Sequence variants of a minibinder against a Bifidobacterium GH36 C-terminal domain-containing protein

Target, a GH36 C-terminal domain-containing protein from Bifidobacterium: IAQWIAWYKQERAFLHSGRVVRLDVTDPGVMAHGVVADDASRAIIAHVQYEESPSNRGVWLRVPGLDPKARYRLRWAGPVAEDPEDVLREASRRDWDPLPESGPLGPDATITGAALGTIGVRIPRCHPETIRLIEIVRV

Starting binder: NHLRRAAAEKMQGRLLRILQAYEKKGVSQEKLLSFARKVMSLIERLRKAETEDEMRELLREIKREFRKFMRENSH

Modelled complex:
Amino acid sequence: IAQWIAWYKQERAFLHSGRVVRLDVTDPGVMAHGVVADDASRAIIAHVQYEESPSNRGVWLRVPGLDPKARYRLRWAGPVAEDPEDVLREASRRDWDPLPESGPLGPDATITGAALGTIGVRIPRCHPETIRLIEIVRV
Amino acid sequence: NHLRRAAAEKMQGRLLRILQAYEKKGVSQEKLLSFARKVMSLIERLRKAETEDEMRELLREIKREFRKFMRENSH
């Protein structure tokens, strides 16, 4: 809880200033939404798994509102990605795809705003009642 | 239903990988986006396919687009 409050305090100016987006998701147990900066320099997207997924393949998140010609780096954000207990819980999901290191595309990968809006990025299946935050930053 | 979803997810992953690989080879953003939009339209139809025959035809069409794109940009 304290980790989430600290993260929120760091990010609250951005979260209150940007454009709110809701992402279309085909999994009834998943909700995805976030904030995109007005100048398309940054976005924070929340992937919320509130019920067990009917599929073990995860979901694709297509992020609208970014600059189609710009390139972006994605990383896992918030305290959950660094919590040892969350790492152990993720490791116990033997029949699910492993969580990519660093972010949804793995380390050092970039993607254009056009591809994010058209194809999206895959978020692996998640344990119910789990939130994954993705920070998207223009490079 | 389950089979359609699995096929669509597989094709979407492959599309992203191909798009990123050919971007690194210097293919223009216009060609990449045109290709991505075309294939995504087919993938969305695949998710909605109601018969096995429709699913098979869409999969063939998607694979044909992959081969065409890769052939045209393999210089």

Every structure described here, like every gain, loss or tie, is a computational estimate rather than a measurement.

1. Gln12 to Phe, in the binder's first helix, is predicted to be strongly deleterious. In the parent, Gln12 lies against target Trp60 and hydrogen bonds to the backbone of target Ile119. With Phe, the model cannot place the binder reliably. The ring has no way to make that hydrogen bond, which may explain the result. The starting design remains the parent.

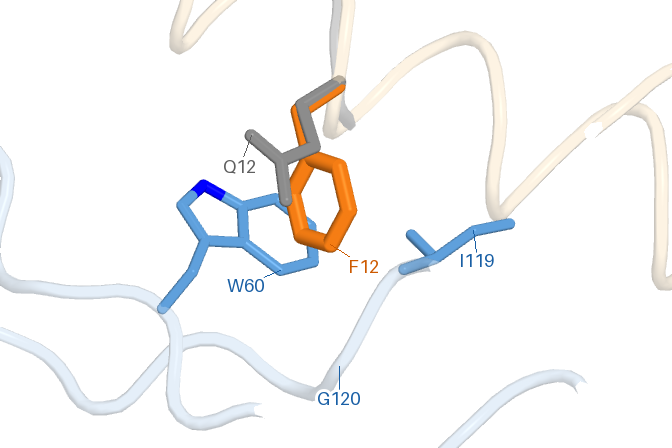
Gln12 to Phe overlaid on the parent's pose, with the old side chain in gray, the new one in orange, and target Trp60, Ile119 and Gly120 in blue. Dashes in these pictures mark polar contacts in a single prediction; some don't hold up in repeat predictions, and the text doesn't count them.

2. Gly13 to Ala, also in helix 1, is predicted to be neutral. Gly13 only grazes target Trp60, whereas Ala rests against it. Alanine generally suits a helix better than glycine, but neither that nor the added contact brings a clear benefit here, and the mutation is not kept.

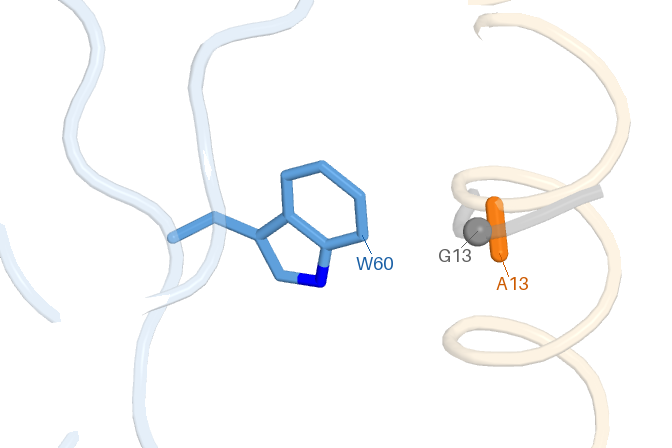
Gly13 to Ala, shown with target Trp60.

3. With Leu19 to Gln in helix 1 and Arg37 to Gly in helix 2, predicted affinity increases. Leu19 contacts target Ala115 and Ile119, and Gln retains only the Ile119 contact. Binder position 37 just brushes target Thr118 as either Arg or Gly. These contacts do not explain the gain, and neither mutation can be credited alone. This variant becomes the parent.

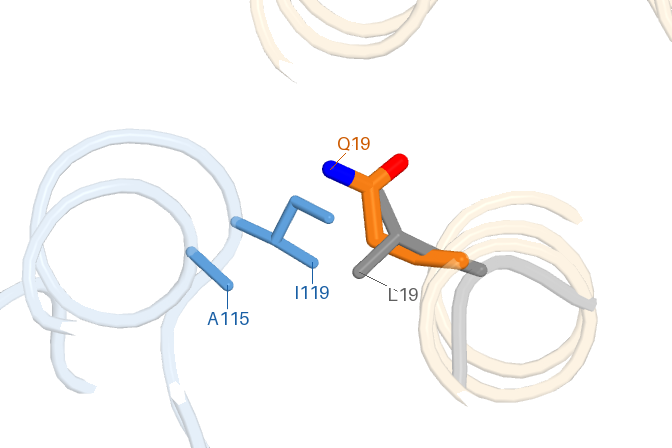
Leu19 to Gln, with target Ala115 and Ile119.

4. Arg14 to Glu in helix 1, together with Gln29 to Glu in helix 2, is predicted to be harmful. Binder position 14 has no lasting contact with the target in either form. Gln29 skims target Pro68 and Thr112, while Glu settles against Pro68 and Lys69. An acid beside a lysine looks favorable, so the contacts offer no clear reason for the loss. The shift toward negative charge might contribute, but the two mutations cannot be separated. Both are dropped.

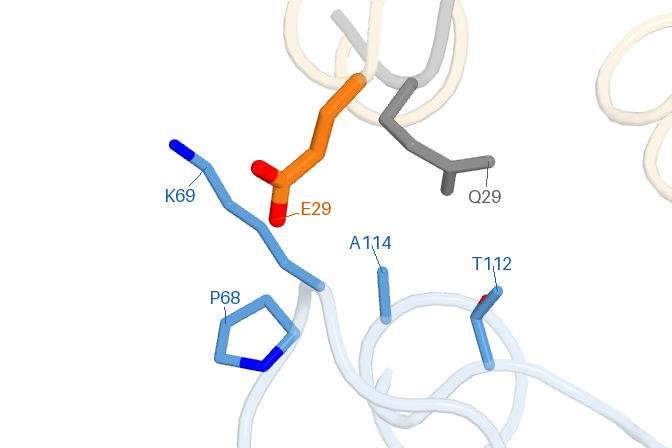
Gln29 to Glu, with target Pro68, Lys69, Thr112 and Ala114.

5. Glu9 to Asn, in helix 1, makes the design more likely to bind, by the model. Glu9 lies against target Arg57 and hydrogen bonds to Trp60. The shorter, uncharged Asn makes only glancing contact with target Ser55, Arg57, Gly58 and Trp60. Since direct contact diminishes, one inference is that a compact side chain is easier to accommodate beside this loop. Asn9 is carried forward.

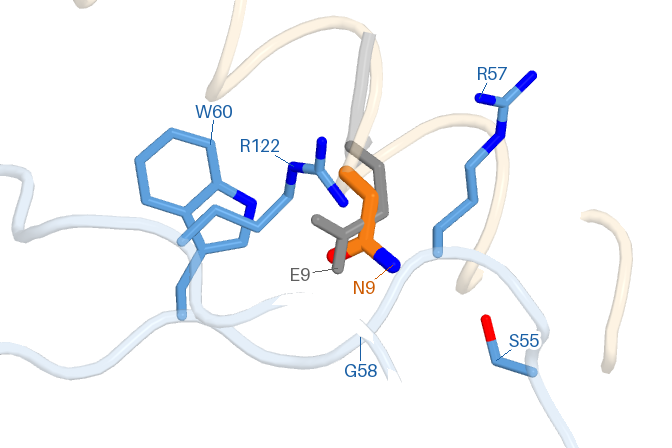
Glu9 to Asn, with target Ser55, Arg57, Gly58, Trp60 and Arg122.

6. Ala6 to Asn, a turn earlier in helix 1, is predicted to be beneficial. Ala6 touches target Arg57 in the starting design but has no consistent partner in the current parent. Asn reaches just far enough to brush target Ser55 and Arg57. A small amide may suit this polar loop, although such light contact is thin evidence. The mutation joins the parent.

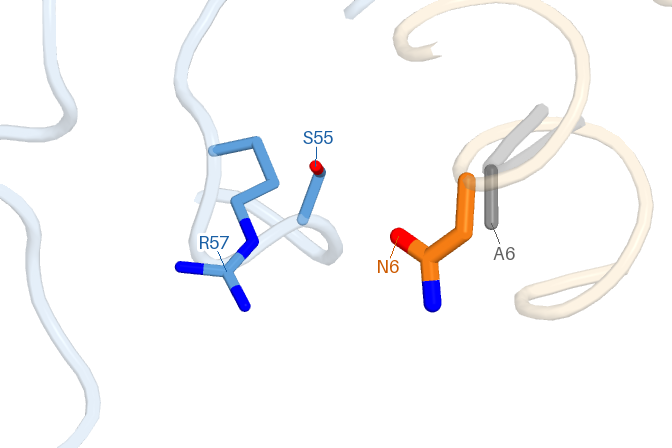
Ala6 to Asn, shown with target Ser55 and Arg57.

7. When Gln12 to Met in helix 1 is combined with Leu33 to Glu in helix 2, predicted affinity decreases sharply. The parent's Gln12 engages target Trp60 and the Ile119 backbone, while its Leu33 lightly touches target Ala114 and Thr118. The variant has no dependable bound arrangement. Met is close to Gln in size but lacks the amide, so the missing hydrogen bond is a plausible cause, though the new charge at position 33 could also matter. Neither is kept.

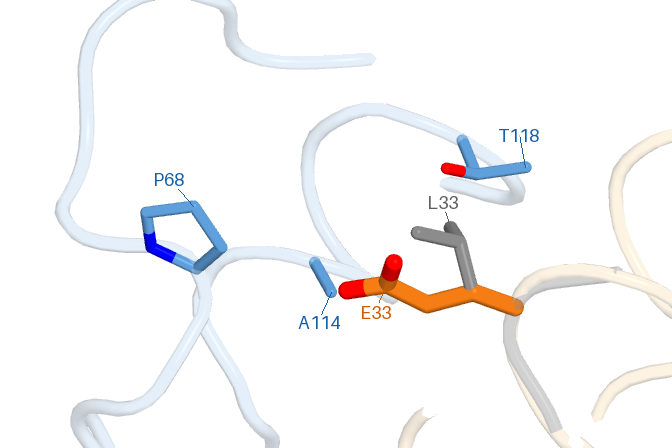
Leu33 to Glu overlaid on the parent's pose, with target Pro68, Ala114 and Thr118.

8. Glu23 to Met in helix 1, with Leu33 to Ser in helix 2, is predicted to be very harmful. Glu23 forms a salt bridge with target Arg71. Met instead makes a backbone hydrogen bond to Arg71 and lies against it and target Thr110, Ile111 and Thr112. Ser33 keeps a faint contact with target Ala114 but loses Thr118. Elsewhere, binder Asn9 gains a hydrogen bond to target Trp60, and binder Gln29 meets target Lys69. Binder Leu16 trades target Trp60 for Ile111, and binder Ala36 and Met40 lose target Thr118 and Arg62, respectively. The new contacts may not repay the lost charge pair, but Ser33 could share the blame. The parent stays.

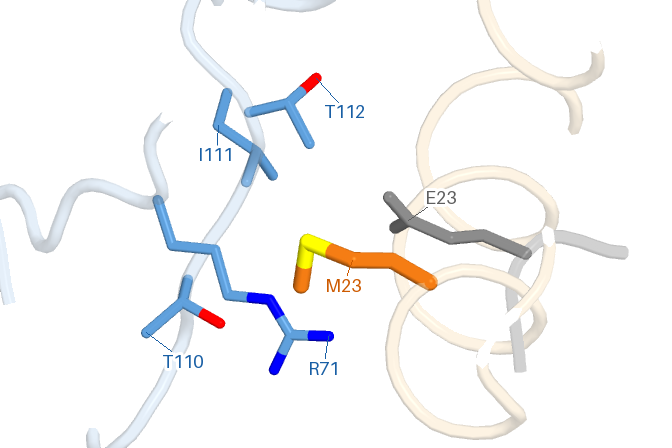
Glu23 to Met, with target Arg71, Thr110, Ile111 and Thr112.

9. Gln12 to Trp in helix 1 and Glu44 to Ser in helix 2 leave the design far less likely to bind, by the model. The pair removes both the amide that bonds to the target's Ile119 backbone and the acid that forms a salt bridge with target Arg62. No trustworthy complex emerges. Trp may be too bulky for the site, and Ser cannot replace a charge pair, but their separate costs are unknown. Both are discarded.

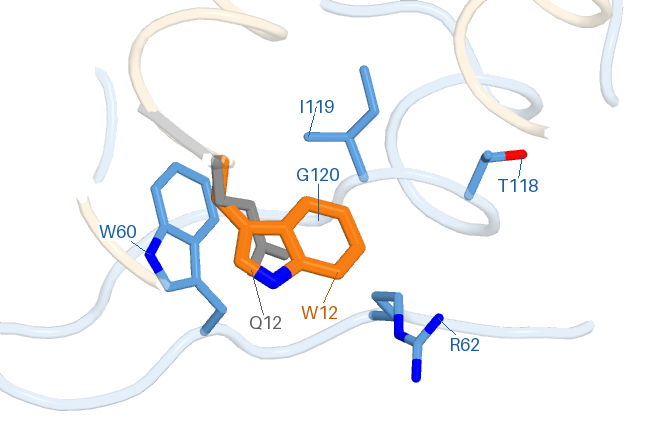
Gln12 to Trp overlaid on the parent's pose, with target Trp60, Arg62, Thr118, Ile119 and Gly120.

10. Gln29 to Tyr and Gly37 to Arg, both in helix 2, are together predicted to be helpful. Gln29 only grazes target Thr112 in this parent, whereas Tyr rests on target Pro68 and Lys69. Position 37 regains its starting Arg and still only brushes target Thr118, while binder Ala36 and Met40 lose their contacts with that residue. Aromatic rings often sit well against proline and the hydrocarbon part of lysine, which could explain the gain. Arg may also support the helix better than Gly, so the credit stays with the pair. Both enter the parent.

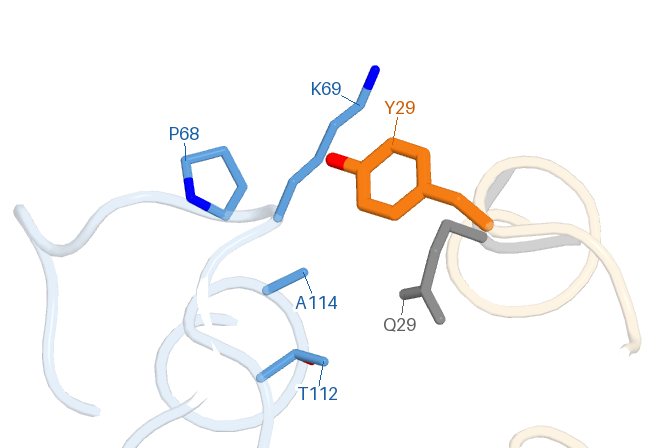
Gln29 to Tyr, with target Pro68, Lys69, Thr112 and Ala114.

11. Asn9 to Asp, in helix 1, is predicted to be harmless, with no clear gain. Asn9 lightly touches target Ser55, Arg57, Gly58 and Trp60, while Asp forms a hydrogen bond to Trp60. Binder Asn6 settles against target Arg57, binder Leu16 exchanges target Trp60 for Ile111, and binder Met40 loses target Arg62. These shifts may cancel out. The tie also suggests that length matters more than charge at position 9. The parent keeps Asn.

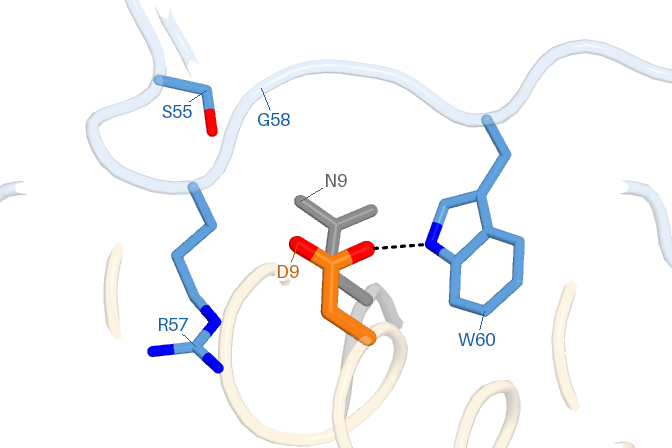
Asn9 to Asp, with target Ser55, Arg57, Gly58 and Trp60.

12. With Leu16 to His in helix 1 and Ala36 to Gly in helix 2, predicted affinity decreases steeply. Both parent residues contact target Ile119, and Leu16 also touches target Trp60. His keeps only Trp60, and Gly makes no regular contact. Binder Asn6 gains a hydrogen bond to target Ser55, apparently too little to compensate. The likely cost is the loss of nonpolar cover over Ile119, perhaps with a loosening of helix 2. Neither mutation is retained.

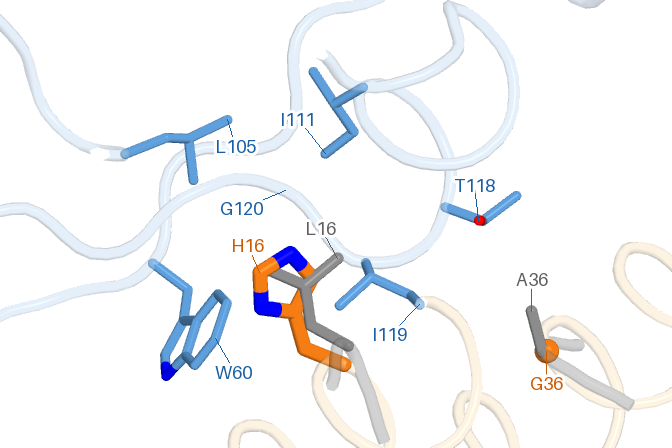
Leu16 to His and Ala36 to Gly, with target Trp60, Leu105, Ile111, Thr118, Ile119 and Gly120.

13. Leu33 to Pro and Met40 to Arg, both in helix 2, are predicted to be severely deleterious as a pair. In the parent, Leu33 skims target Ala114 and Thr118, and Met40 lies against target Arg62 and Ile119. The variant's placement is too uncertain to read new contacts. Proline tends to break a helix, and Arg would bring positive charge beside Arg62 and a nonpolar surface, so either could be responsible. The parent is unchanged.

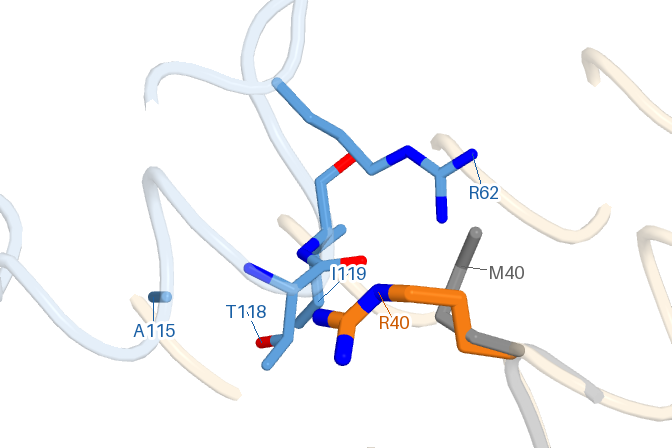
Met40 to Arg overlaid on the parent's pose, with target Arg62, Ala115, Thr118 and Ile119.

14. Gln12 to Leu, in helix 1, makes the design much less likely to bind, by the model. The parent's contacts with target Trp60 and the Ile119 backbone give way to a complex that cannot be modelled reliably. Leu favors helices and is near Gln in size, so bulk alone is an unlikely explanation. Like Phe, Met and Trp, it lacks the side-chain amide, which points to the hydrogen bond as the important feature. Gln12 stays.

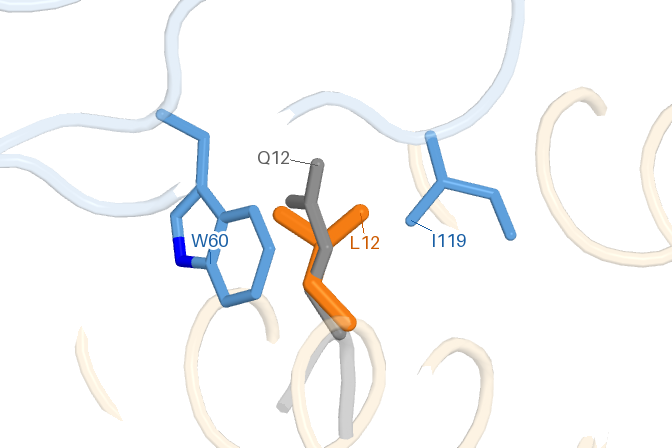
Gln12 to Leu, shown with target Trp60 and Ile119.

15. Lys10 to Arg, in helix 1, leaves predicted affinity about the same. Lys10 has no persistent partner on the target, and Arg only just reaches target Arg57. Swapping one long, positive side chain for another at the rim of the site probably changes little. The mutation is not carried forward.

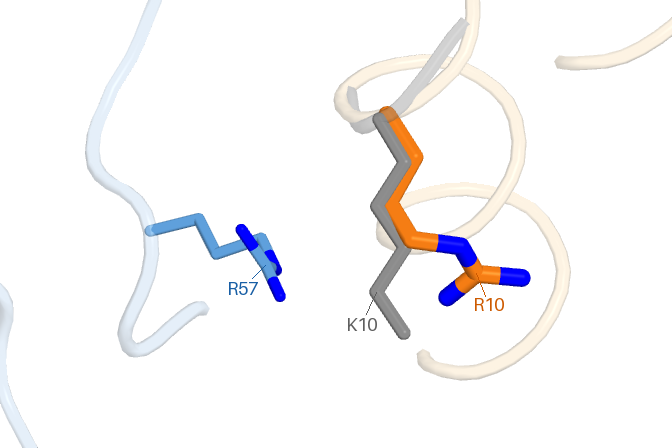
Lys10 to Arg, shown with target Arg57.

16. Gln20 to Glu, in helix 1, is predicted to be deleterious. Gln20 hydrogen bonds to the backbone of target Thr110, while Glu makes only passing contact there. The two have nearly the same shape, but a carboxylate cannot donate a hydrogen bond, which suggests that the target backbone needs a donor here. The parent keeps Gln20.

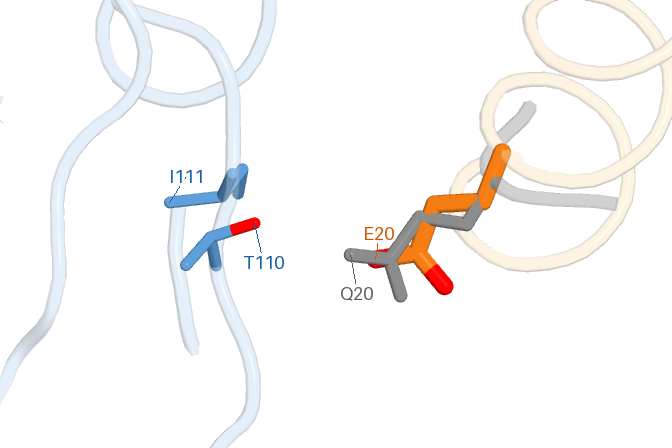
Gln20 to Glu, with target Thr110 and Ile111.

The best design overall is variant 10: NHLRRNAANKMQGRLLRIQQAYEKKGVSYEKLLSFARKVMSLIERLRKAETEDEMRELLREIKREFRKFMRENSH

It differs from the start by Ala6 to Asn, Glu9 to Asn, Leu19 to Gln and Gln29 to Tyr, with position 37 back at Arg. By the model it is far more likely to bind than the starting design, and its interface is predicted with confidence. Near the binder's N-terminus, His2 hydrogen bonds to the backbone of target Pro54, and Arg5 rests against the same proline.

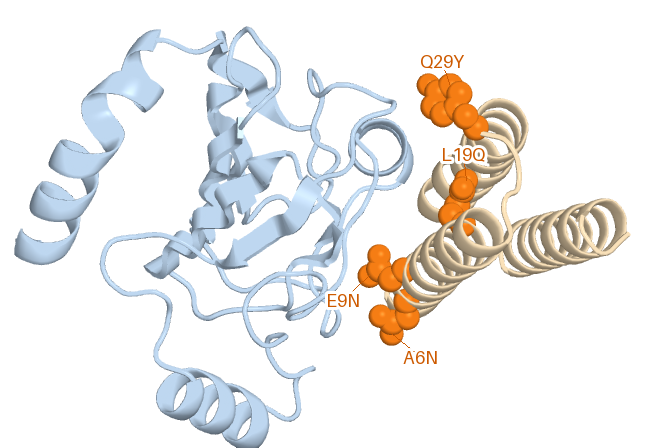
The whole final complex, with the target in pale blue, the binder in pale orange, and side chains that differ from the start as orange spheres.

Against this target, the predictions favor two helices that enclose target Ile119 using binder Leu15, Leu16, Gln19, Ala36 and Met40. This patch is best kept largely nonpolar, although position 19 accepts Gln. The clearest requirement is binder Gln12, which lies against target Trp60 and bonds to the Ile119 backbone. Binder Gln20 supplies another amide for the backbone of target Thr110. Acids at binder positions 23 and 44 pair with target Arg71 and Arg62 and look worth keeping, though each is replaced only alongside another mutation.

Around the edges, the predictions favor short polar side chains at binder positions 6 and 9, beside the target's Ser55 to Gly58 loop. They also favor binder Tyr29 against target Pro68 and Lys69, at least when binder position 37 is Arg. They argue against hydrophobic or aromatic replacements for Gln12 and against an acid at position 20. On the less direct evidence of paired mutations, they also argue against uncovering target Ile119, giving up either salt bridge, putting proline in helix 2, or placing positive charge at binder position 40.